Biochemist: The target is a DUF4878 domain-containing protein from unclassified Bacteroidota.

Target sequence: MFCNVSFAQEANDVINQFFKTYEGKGYEAGVDYLLSTNKKMQSDSMQTANIKNLFKASVSEAGNYSGNELIKKEEVSASLIKYTYLLKYENDPINVILILYKAKDKWSAYNINCYKYINEEARNQPRSMPNMLRQSLRR

Starting minibinder: NEEEKEEREEMMKIIKQMQDILRLMYEELQDMELEIILELSEADEEDKEELEEELEMVREMMQILLQMFTILFEMHEELKKMQ

Predicted structure:
């Protein structure tokens, strides 16, 4: 047995190891841990770089880190869960989205996002485009 | 060269604003992908083809937004080096 991924029997185990790694070794190491749970994603060097750049763009001017806090847990199904965490930085509140998936008996990172909080008016402008696209696809 | 410095700082600010918009759009697409995945799990066979086409399009849009974000990120890093 080589790492905590071998023992990730629950989604929370992946989350806990991510934050342990993030807080001990930084965001690149935390992302590397998440990628280790998803062989397809790990092997895609462009996607890997893009994910790390999302974090770097969010945290590089955020100041000192003081912790994390669960904002929301959305169970799409028993095997697909979206977690929204607040990263508490001195200068910025930062949202981390962790989508985890259990295909058989292990949880893996399915998708990841990271961004700074913005107000509702700025948030509403980009939200109309995806909804309008979905409607144009006639669903 | 204060004029050139002010122009770089203004451009960097605009790039950051564009990055923020792209990341929010990406989250909206993430939510849409999850909704379509759930709909597929509950769909009758006659509805699955349309949902699978929608899912593919959402995934393609997500890939494009990540590529656009990376381009803007690299532009910002290049301008930052000129500081």
């Amino acid at each position: 047995m080589f790492c905590n991924v071998s023992f990730a029997q629950e989604a929370n185990d992946v989350i806990n190891q991510f934050f342990k790694t993030y807080e001990g070794k930084g965001y690149e190491a935390g992302v590397d841990y998440l990628l280790s749970t998803n062989k397809k994603m790990q092997s895609d060097s462009m996607q890997t770089a893009n994910i790390k750049n999302l974090f770097k763009a969010s945290v590089s001017e955020a100041g000192n880190y003081s912790g994390n806090e669960l904002i929301k847990k959305e169970e799409v199904s028993a095997s697909l869960i979206k977690y929204t965490y607040l990263l508490k930085y001195e200068n910025d509140p930062i949202n981390v989205i962790l989508i985890l998936y259990k295909a058989k008996d292990k949880w893996s990172a399915y998708n990841i996002n990271c961004y700074k909080y913005i107000n509702e008016e700025a948030r509403n402008q980009p939200r109309s485009m995806p909804n309008m696209l979905r409607q144009s696809l006639r669903r | 060269n204060e004029e050139e410095k002010e122009e770089r700082e203004e451009m960097m600010k605009i790039i950051k604003q564009m990055q923020d918009i792209l990341r929010l759009m990406y989250e909206e697409l993430q939510d849409m992908e999850l909704e379509i995945i759930l709909e597929l799990s509950e769909a009758d066979e006659e509805d699955k083809e349309e949902l699978e086409e929608e899912l593919e399009m959402v995934r393609e849009m997500m890939q494009i937004l990540l590529q656009m974000f990376t381009i803007l990120f690299e532009m910002h890093e290049e301008l930052k080096k000129m500081q």

All structures here are computed, so every effect on binding is a prediction rather than a measurement.

What happens with alanine in place of the binder's Arg23 and serine in place of its Thr70?

Structural biologist: Arg23, in helix 1, touches the target's Leu54 and Tyr115 and hydrogen-bonds to Ser58 and, through backbone, Asn113. Thr70, in helix 2, bonds to the target's Asn50. This candidate far outperforms the start in silico and becomes the current lead. Ala23 keeps the Asn113 and Tyr115 contacts, while Ser70 bonds to both Asn50 and Asn53. Smaller side chains may let the helices seat better, but neither swap can take sole credit.

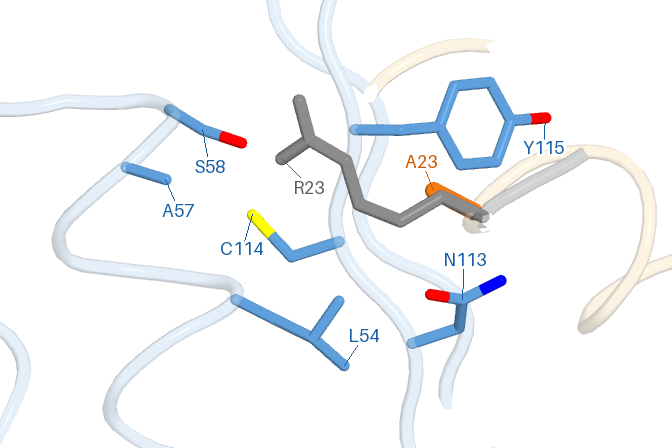
Alanine in place of Arg23 near the target's Leu54, Ser58, Asn113 and Tyr115, with the old side chain gray, the new one orange and target residues blue. The close-ups each come from a single predicted structure, whose polar contacts are dashed; the text follows the consensus of the predictions, so the two can differ.

Biochemist: And serine in place of Gln63, in helix 2?

Structural biologist: Gln63 has no lasting contact with the target. Predicted binding is unchanged, and serine finds no partner either.

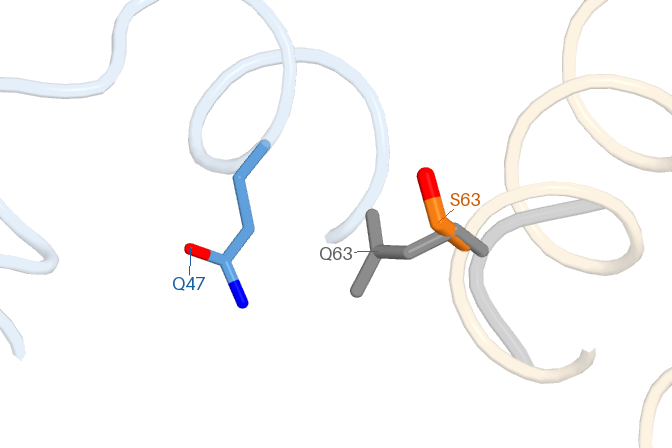
Serine in place of Gln63, near the target's Gln47.

Biochemist: What about glutamine in place of Tyr26, with tyrosine in place of Phe73?

Structural biologist: Tyr26 bonds to the target's Asn111 and rests against Asn113; Phe73 lies on its Asn53, Lys56 and Ala57. The candidate performs like the current lead in silico. Gln26 keeps only the Asn113 contact, and Tyr73 covers the same patch as before, suggesting that either ring fits.

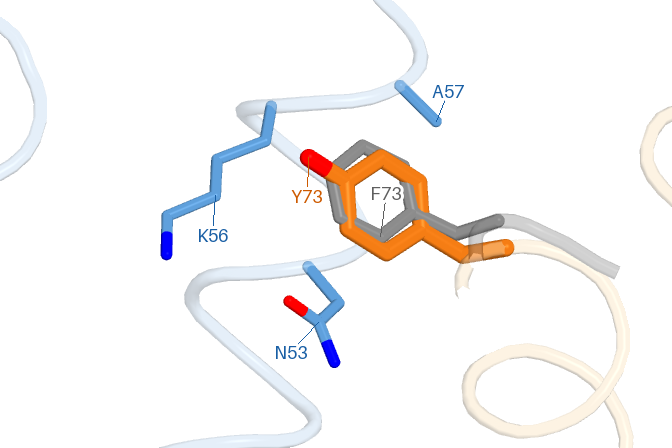
Tyrosine in place of Phe73, beside the target's Asn53, Lys56 and Ala57.

Biochemist: Arginine in place of Leu51?

Structural biologist: This helix 2 leucine only grazes the target's Arg134. Expected binding stays level. The arginine sits near the target's like-charged Arg138, but the binder's Glu39 gains a salt bridge there, perhaps compensating.

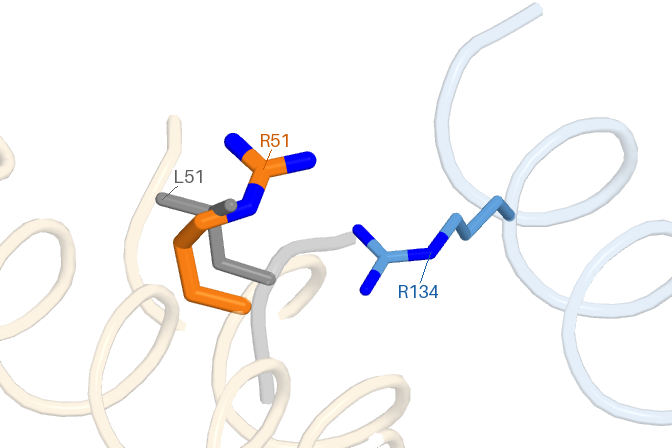
Arginine in place of Leu51, near the target's Arg134.

Biochemist: And phenylalanine in place of that same Leu51?

Structural biologist: It is an equivalent predicted binder. The ring skims Arg134 just as leucine does, so this position seems peripheral.

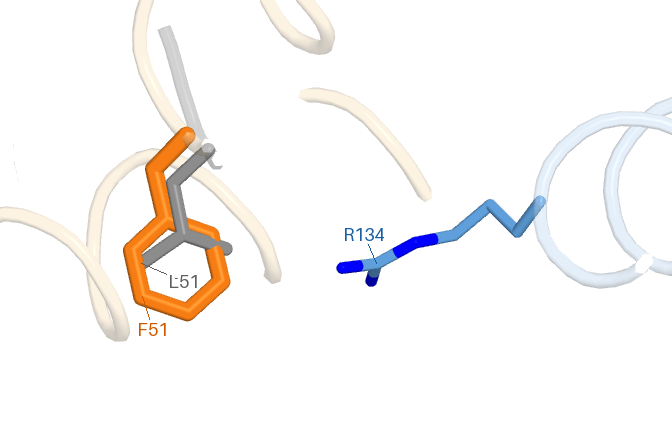
Phenylalanine in place of Leu51, near the target's Arg134.

Biochemist: How does tyrosine in place of Glu33 fare?

Structural biologist: Glu33, in helix 1, lies against the target's Tyr110 and hydrogen-bonds to it. The candidate is expected to be a much weaker binder. Tyr33 keeps both interactions, but the binder's Arg59, Ala23 and Lys16 lose their bonds to Tyr110, Asn113 and Ala57, respectively. The bulky ring may shift the whole binder.

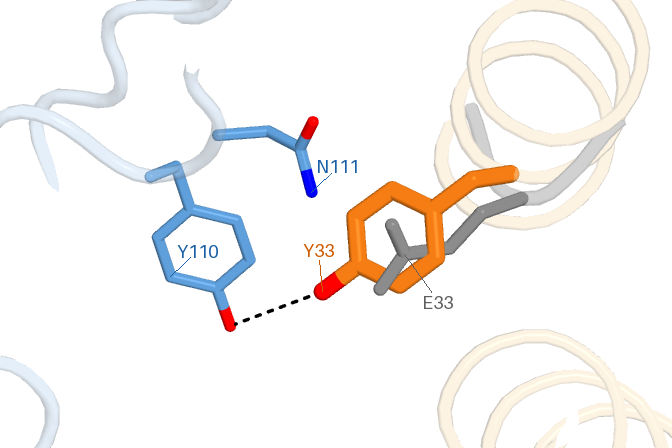
Tyrosine in place of Glu33, beside the target's Tyr110 and Asn111.

Biochemist: Tyrosine in place of Met57?

Structural biologist: Met57, in helix 2, leans on the target's Leu137. The prediction hardly moves. Tyrosine makes the same contact, so either large side chain apparently serves.

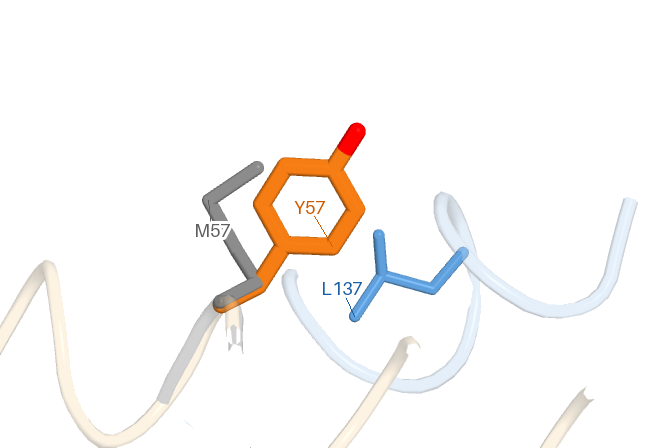
Tyrosine in place of Met57, beside the target's Leu137.

Biochemist: What does leucine in place of Glu28 do?

Structural biologist: Glu28, in helix 1, touches the target's Pro130 and forms a salt bridge with Arg127. The candidate matches the current lead in silico. Leucine settles against the target's Met129, possibly trading the charge pair for comparable hydrophobic contact.

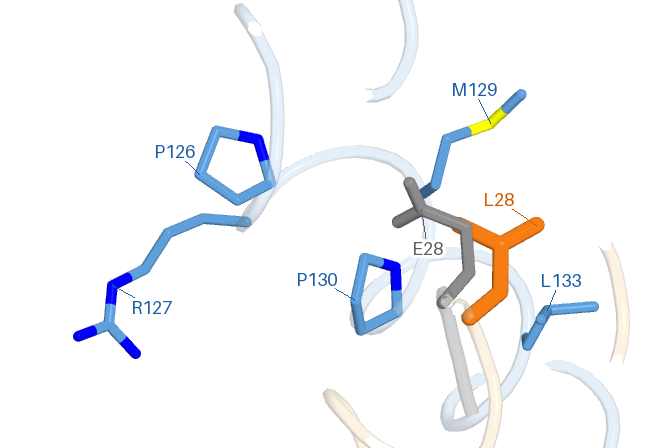
Leucine in place of Glu28, near the target's Arg127, Met129 and Pro130.

Biochemist: Suppose we take glutamine in place of Leu29 and histidine in place of Glu33?

Structural biologist: Leu29 touches the target's Pro130, and Glu33 holds Tyr110. This is a poorer predicted binder. Gln29 bonds to the target's Asn131 and His33 retains Tyr110, yet the binder's Lys16 and Ala23 again lose their hydrogen bonds. That echoes Tyr33 and hints that rings suit position 33 badly, though Gln29 may share the blame.

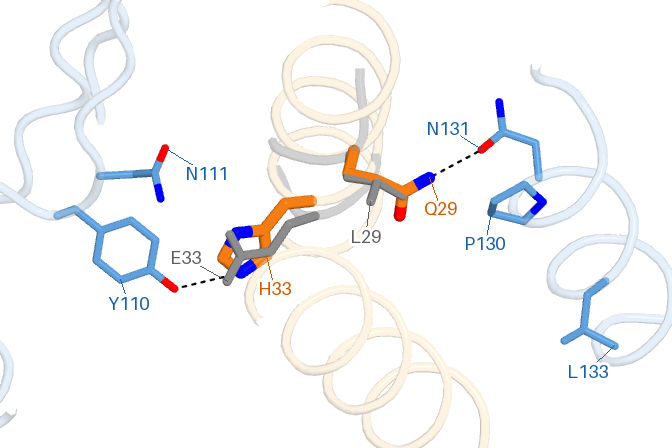
Histidine in place of Glu33 and glutamine in place of Leu29, near the target's Tyr110, Pro130 and Asn131.

Biochemist: Phenylalanine in place of Arg59?

Structural biologist: Arg59 reaches from helix 2 to hydrogen-bond with the target's Tyr110. The candidate underperforms in silico. Phenylalanine merely brushes the target's Gln47, and its inability to supply that bond probably explains the drop.

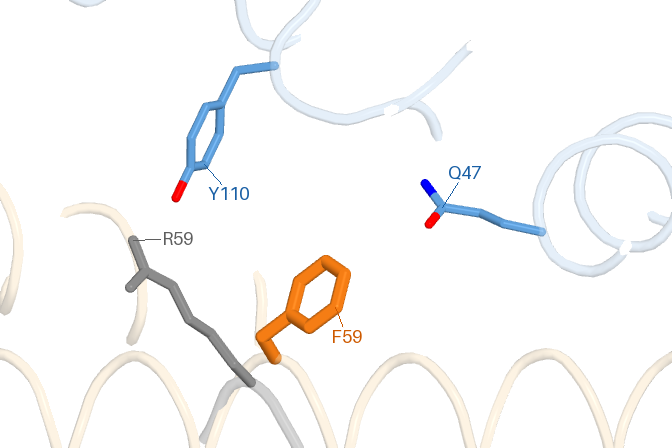
Phenylalanine in place of Arg59, near the target's Gln47 and Tyr110.

Biochemist: And glutamine in place of Met62?

Structural biologist: Met62, in helix 2, scarcely reaches the target's Asn111. This one is a better predicted binder and becomes the current lead. Gln62 hydrogen-bonds to Asn111, while the binder's Tyr26 gains contact with Leu54 and a bond to the Ile112 backbone. An amide likely complements this polar strand residue better than methionine does.

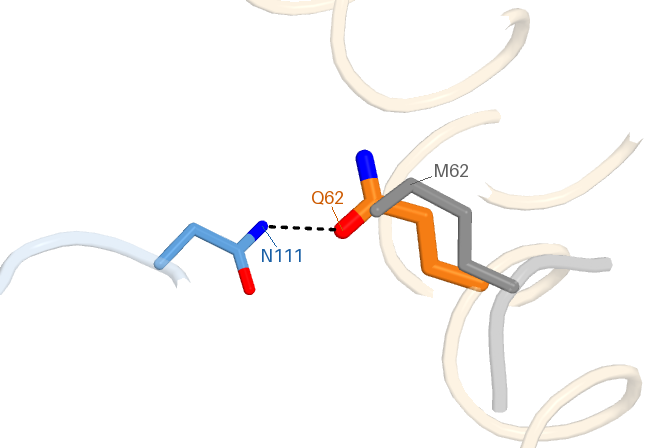
Glutamine in place of Met62, beside the target's Asn111.

Biochemist: What about methionine in place of Gln30?

Structural biologist: Gln30, in helix 1, touches the target's Ile99 and bonds to Asn111 and the Ile112 backbone. The candidate is expected to be a stronger binder, and we carry it forward. Met30 gives up those bonds but spreads across Ile97, Ile99, Asn111 and Asn113. The isoleucines probably favor a flexible, nonpolar neighbor, and Asn111 still has Tyr26 and Gln62 as partners.

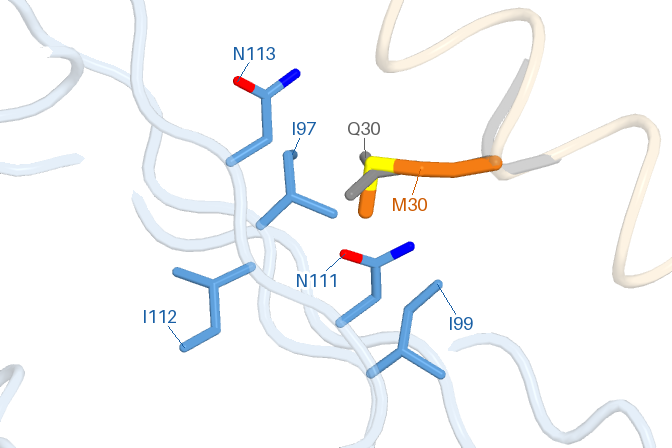
Methionine in place of Gln30, among the target's Ile97, Ile99, Asn111 and Asn113.

Biochemist: Valine in place of Glu27?

Structural biologist: Glu27, in helix 1, forms salt bridges with the target's Lys82 and Arg123, bonds to Tyr115 and touches Ile97. In silico, the swap underperforms the current lead. Valine still meets Ile97 and Tyr115, but the polar interactions vanish, suggesting that the carboxylate matters between these basic residues.

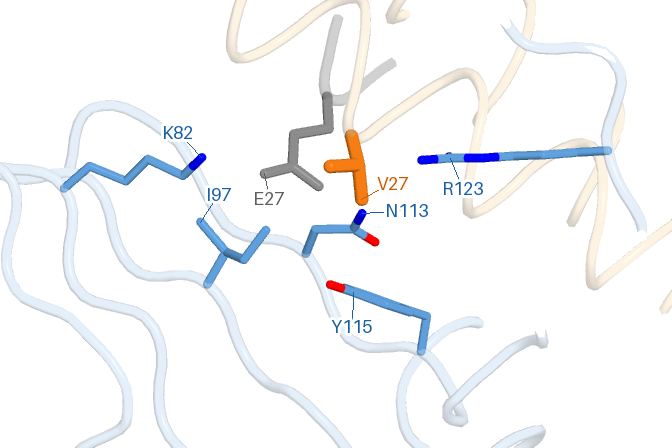
Valine in place of Glu27, near the target's Lys82, Ile97, Tyr115 and Arg123.

Biochemist: Asparagine in place of Asp20?

Structural biologist: Asp20, in helix 1, makes no consistent contact. Predicted binding holds steady. Asparagine only skirts the target's Tyr115, Lys116 and Ile118, presumably too lightly to matter.

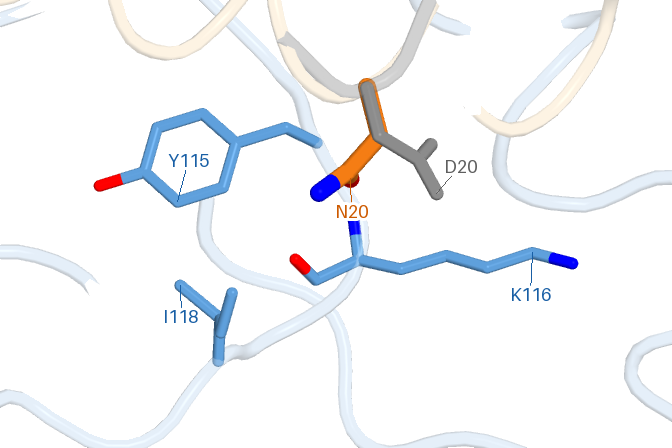
Asparagine in place of Asp20, near the target's Tyr115, Lys116 and Ile118.

Biochemist: How about isoleucine in place of Gln19, with glutamate in place of Met32?

Structural biologist: Both sit in helix 1, where Gln19 grazes the target's Ala57 and Met32 nestles against Arg134, Leu137 and Arg138. The result is a far poorer predicted binder. Ile19 has no stable contact. Glu32 forms a salt bridge with Arg134 but loses methionine's packing, and the binder's Ile21, Met25 and Tyr26 lose nonpolar contacts too. Lost packing at position 32 is a plausible cause, although the swaps cannot be separated.

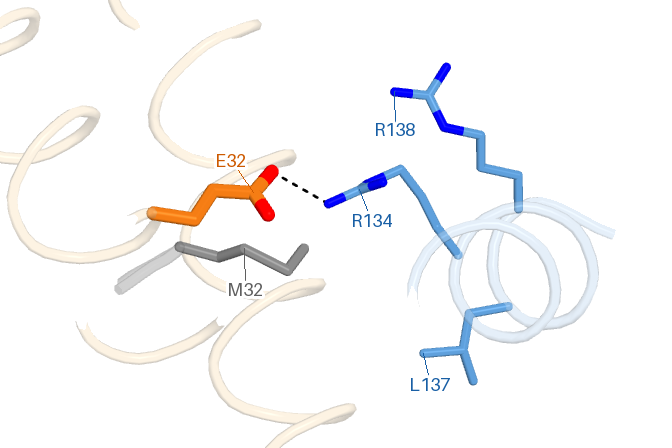
Glutamate in place of Met32, beside the target's Arg134, Leu137 and Arg138.

Biochemist: Alanine in place of Lys81?

Structural biologist: Lys81, at the end of helix 2, stays clear of the target. No change in binding is expected, and alanine is equally uninvolved.

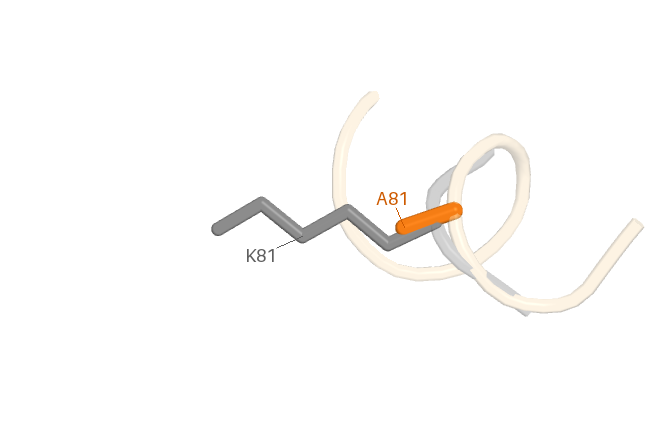
Alanine in place of Lys81, with no target residue close enough to draw.

Biochemist: And valine in place of Ile37?

Structural biologist: Ile37, in helix 1, rests on the target's Leu80. The candidate is on a par with the current lead in silico. Valine only just reaches Leu80 and Tyr110, so close packing here seems dispensable.

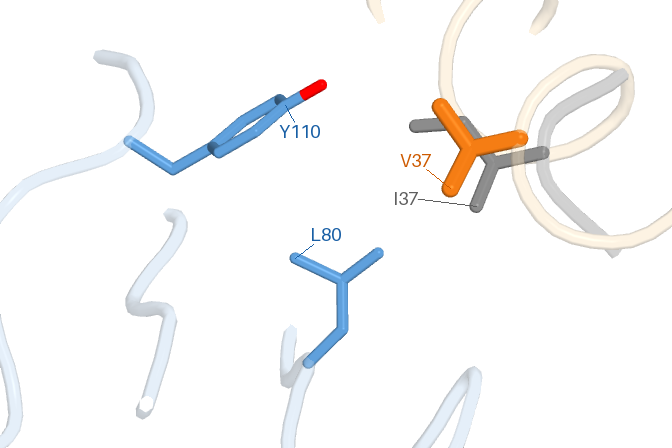
Valine in place of Ile37, near the target's Leu80 and Tyr110.

Biochemist: Which design comes out best overall?

Structural biologist: The one carrying Ala23, Met30, Gln62 and Ser70. It far outperforms the start in silico, with a confidently modelled interface.

Final sequence: NEEEKEEREEMMKIIKQMQDILALMYEELMDMELEIILELSEADEEDKEELEEELEMVREMQQILLQMFSILFEMHEELKKMQ

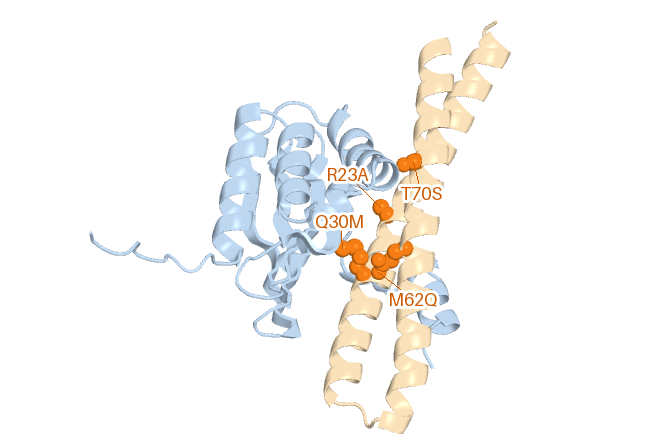
The final complex, with the target pale blue, the binder pale orange and side chains that differ from the start as orange spheres.

Biochemist: So what does this target want from a binder?

Structural biologist: Along helix 1, the predictions favor nonpolar Met30 on the target's Ile97 and Ile99, acidic Glu27 between its Lys82 and Arg123, and Glu33 at its Tyr110. From helix 2, they favor hydrogen-bonding side chains: Arg59 for Tyr110 and Gln62 for Asn111. Small residues at binder positions 23 and 70 are favored as a pair, and methionine at 32 looks worth keeping. The binder's Leu34, Leu66, Phe69 and Phe73 supply further modelled packing, though their individual importance is untested.

The predictions argue against valine at 27, phenylalanine at 59, rings at 33 and, less certainly, glutamate at 32. The single swaps at 20, 28, 37, 51, 57, 63 and 81 make little predicted difference.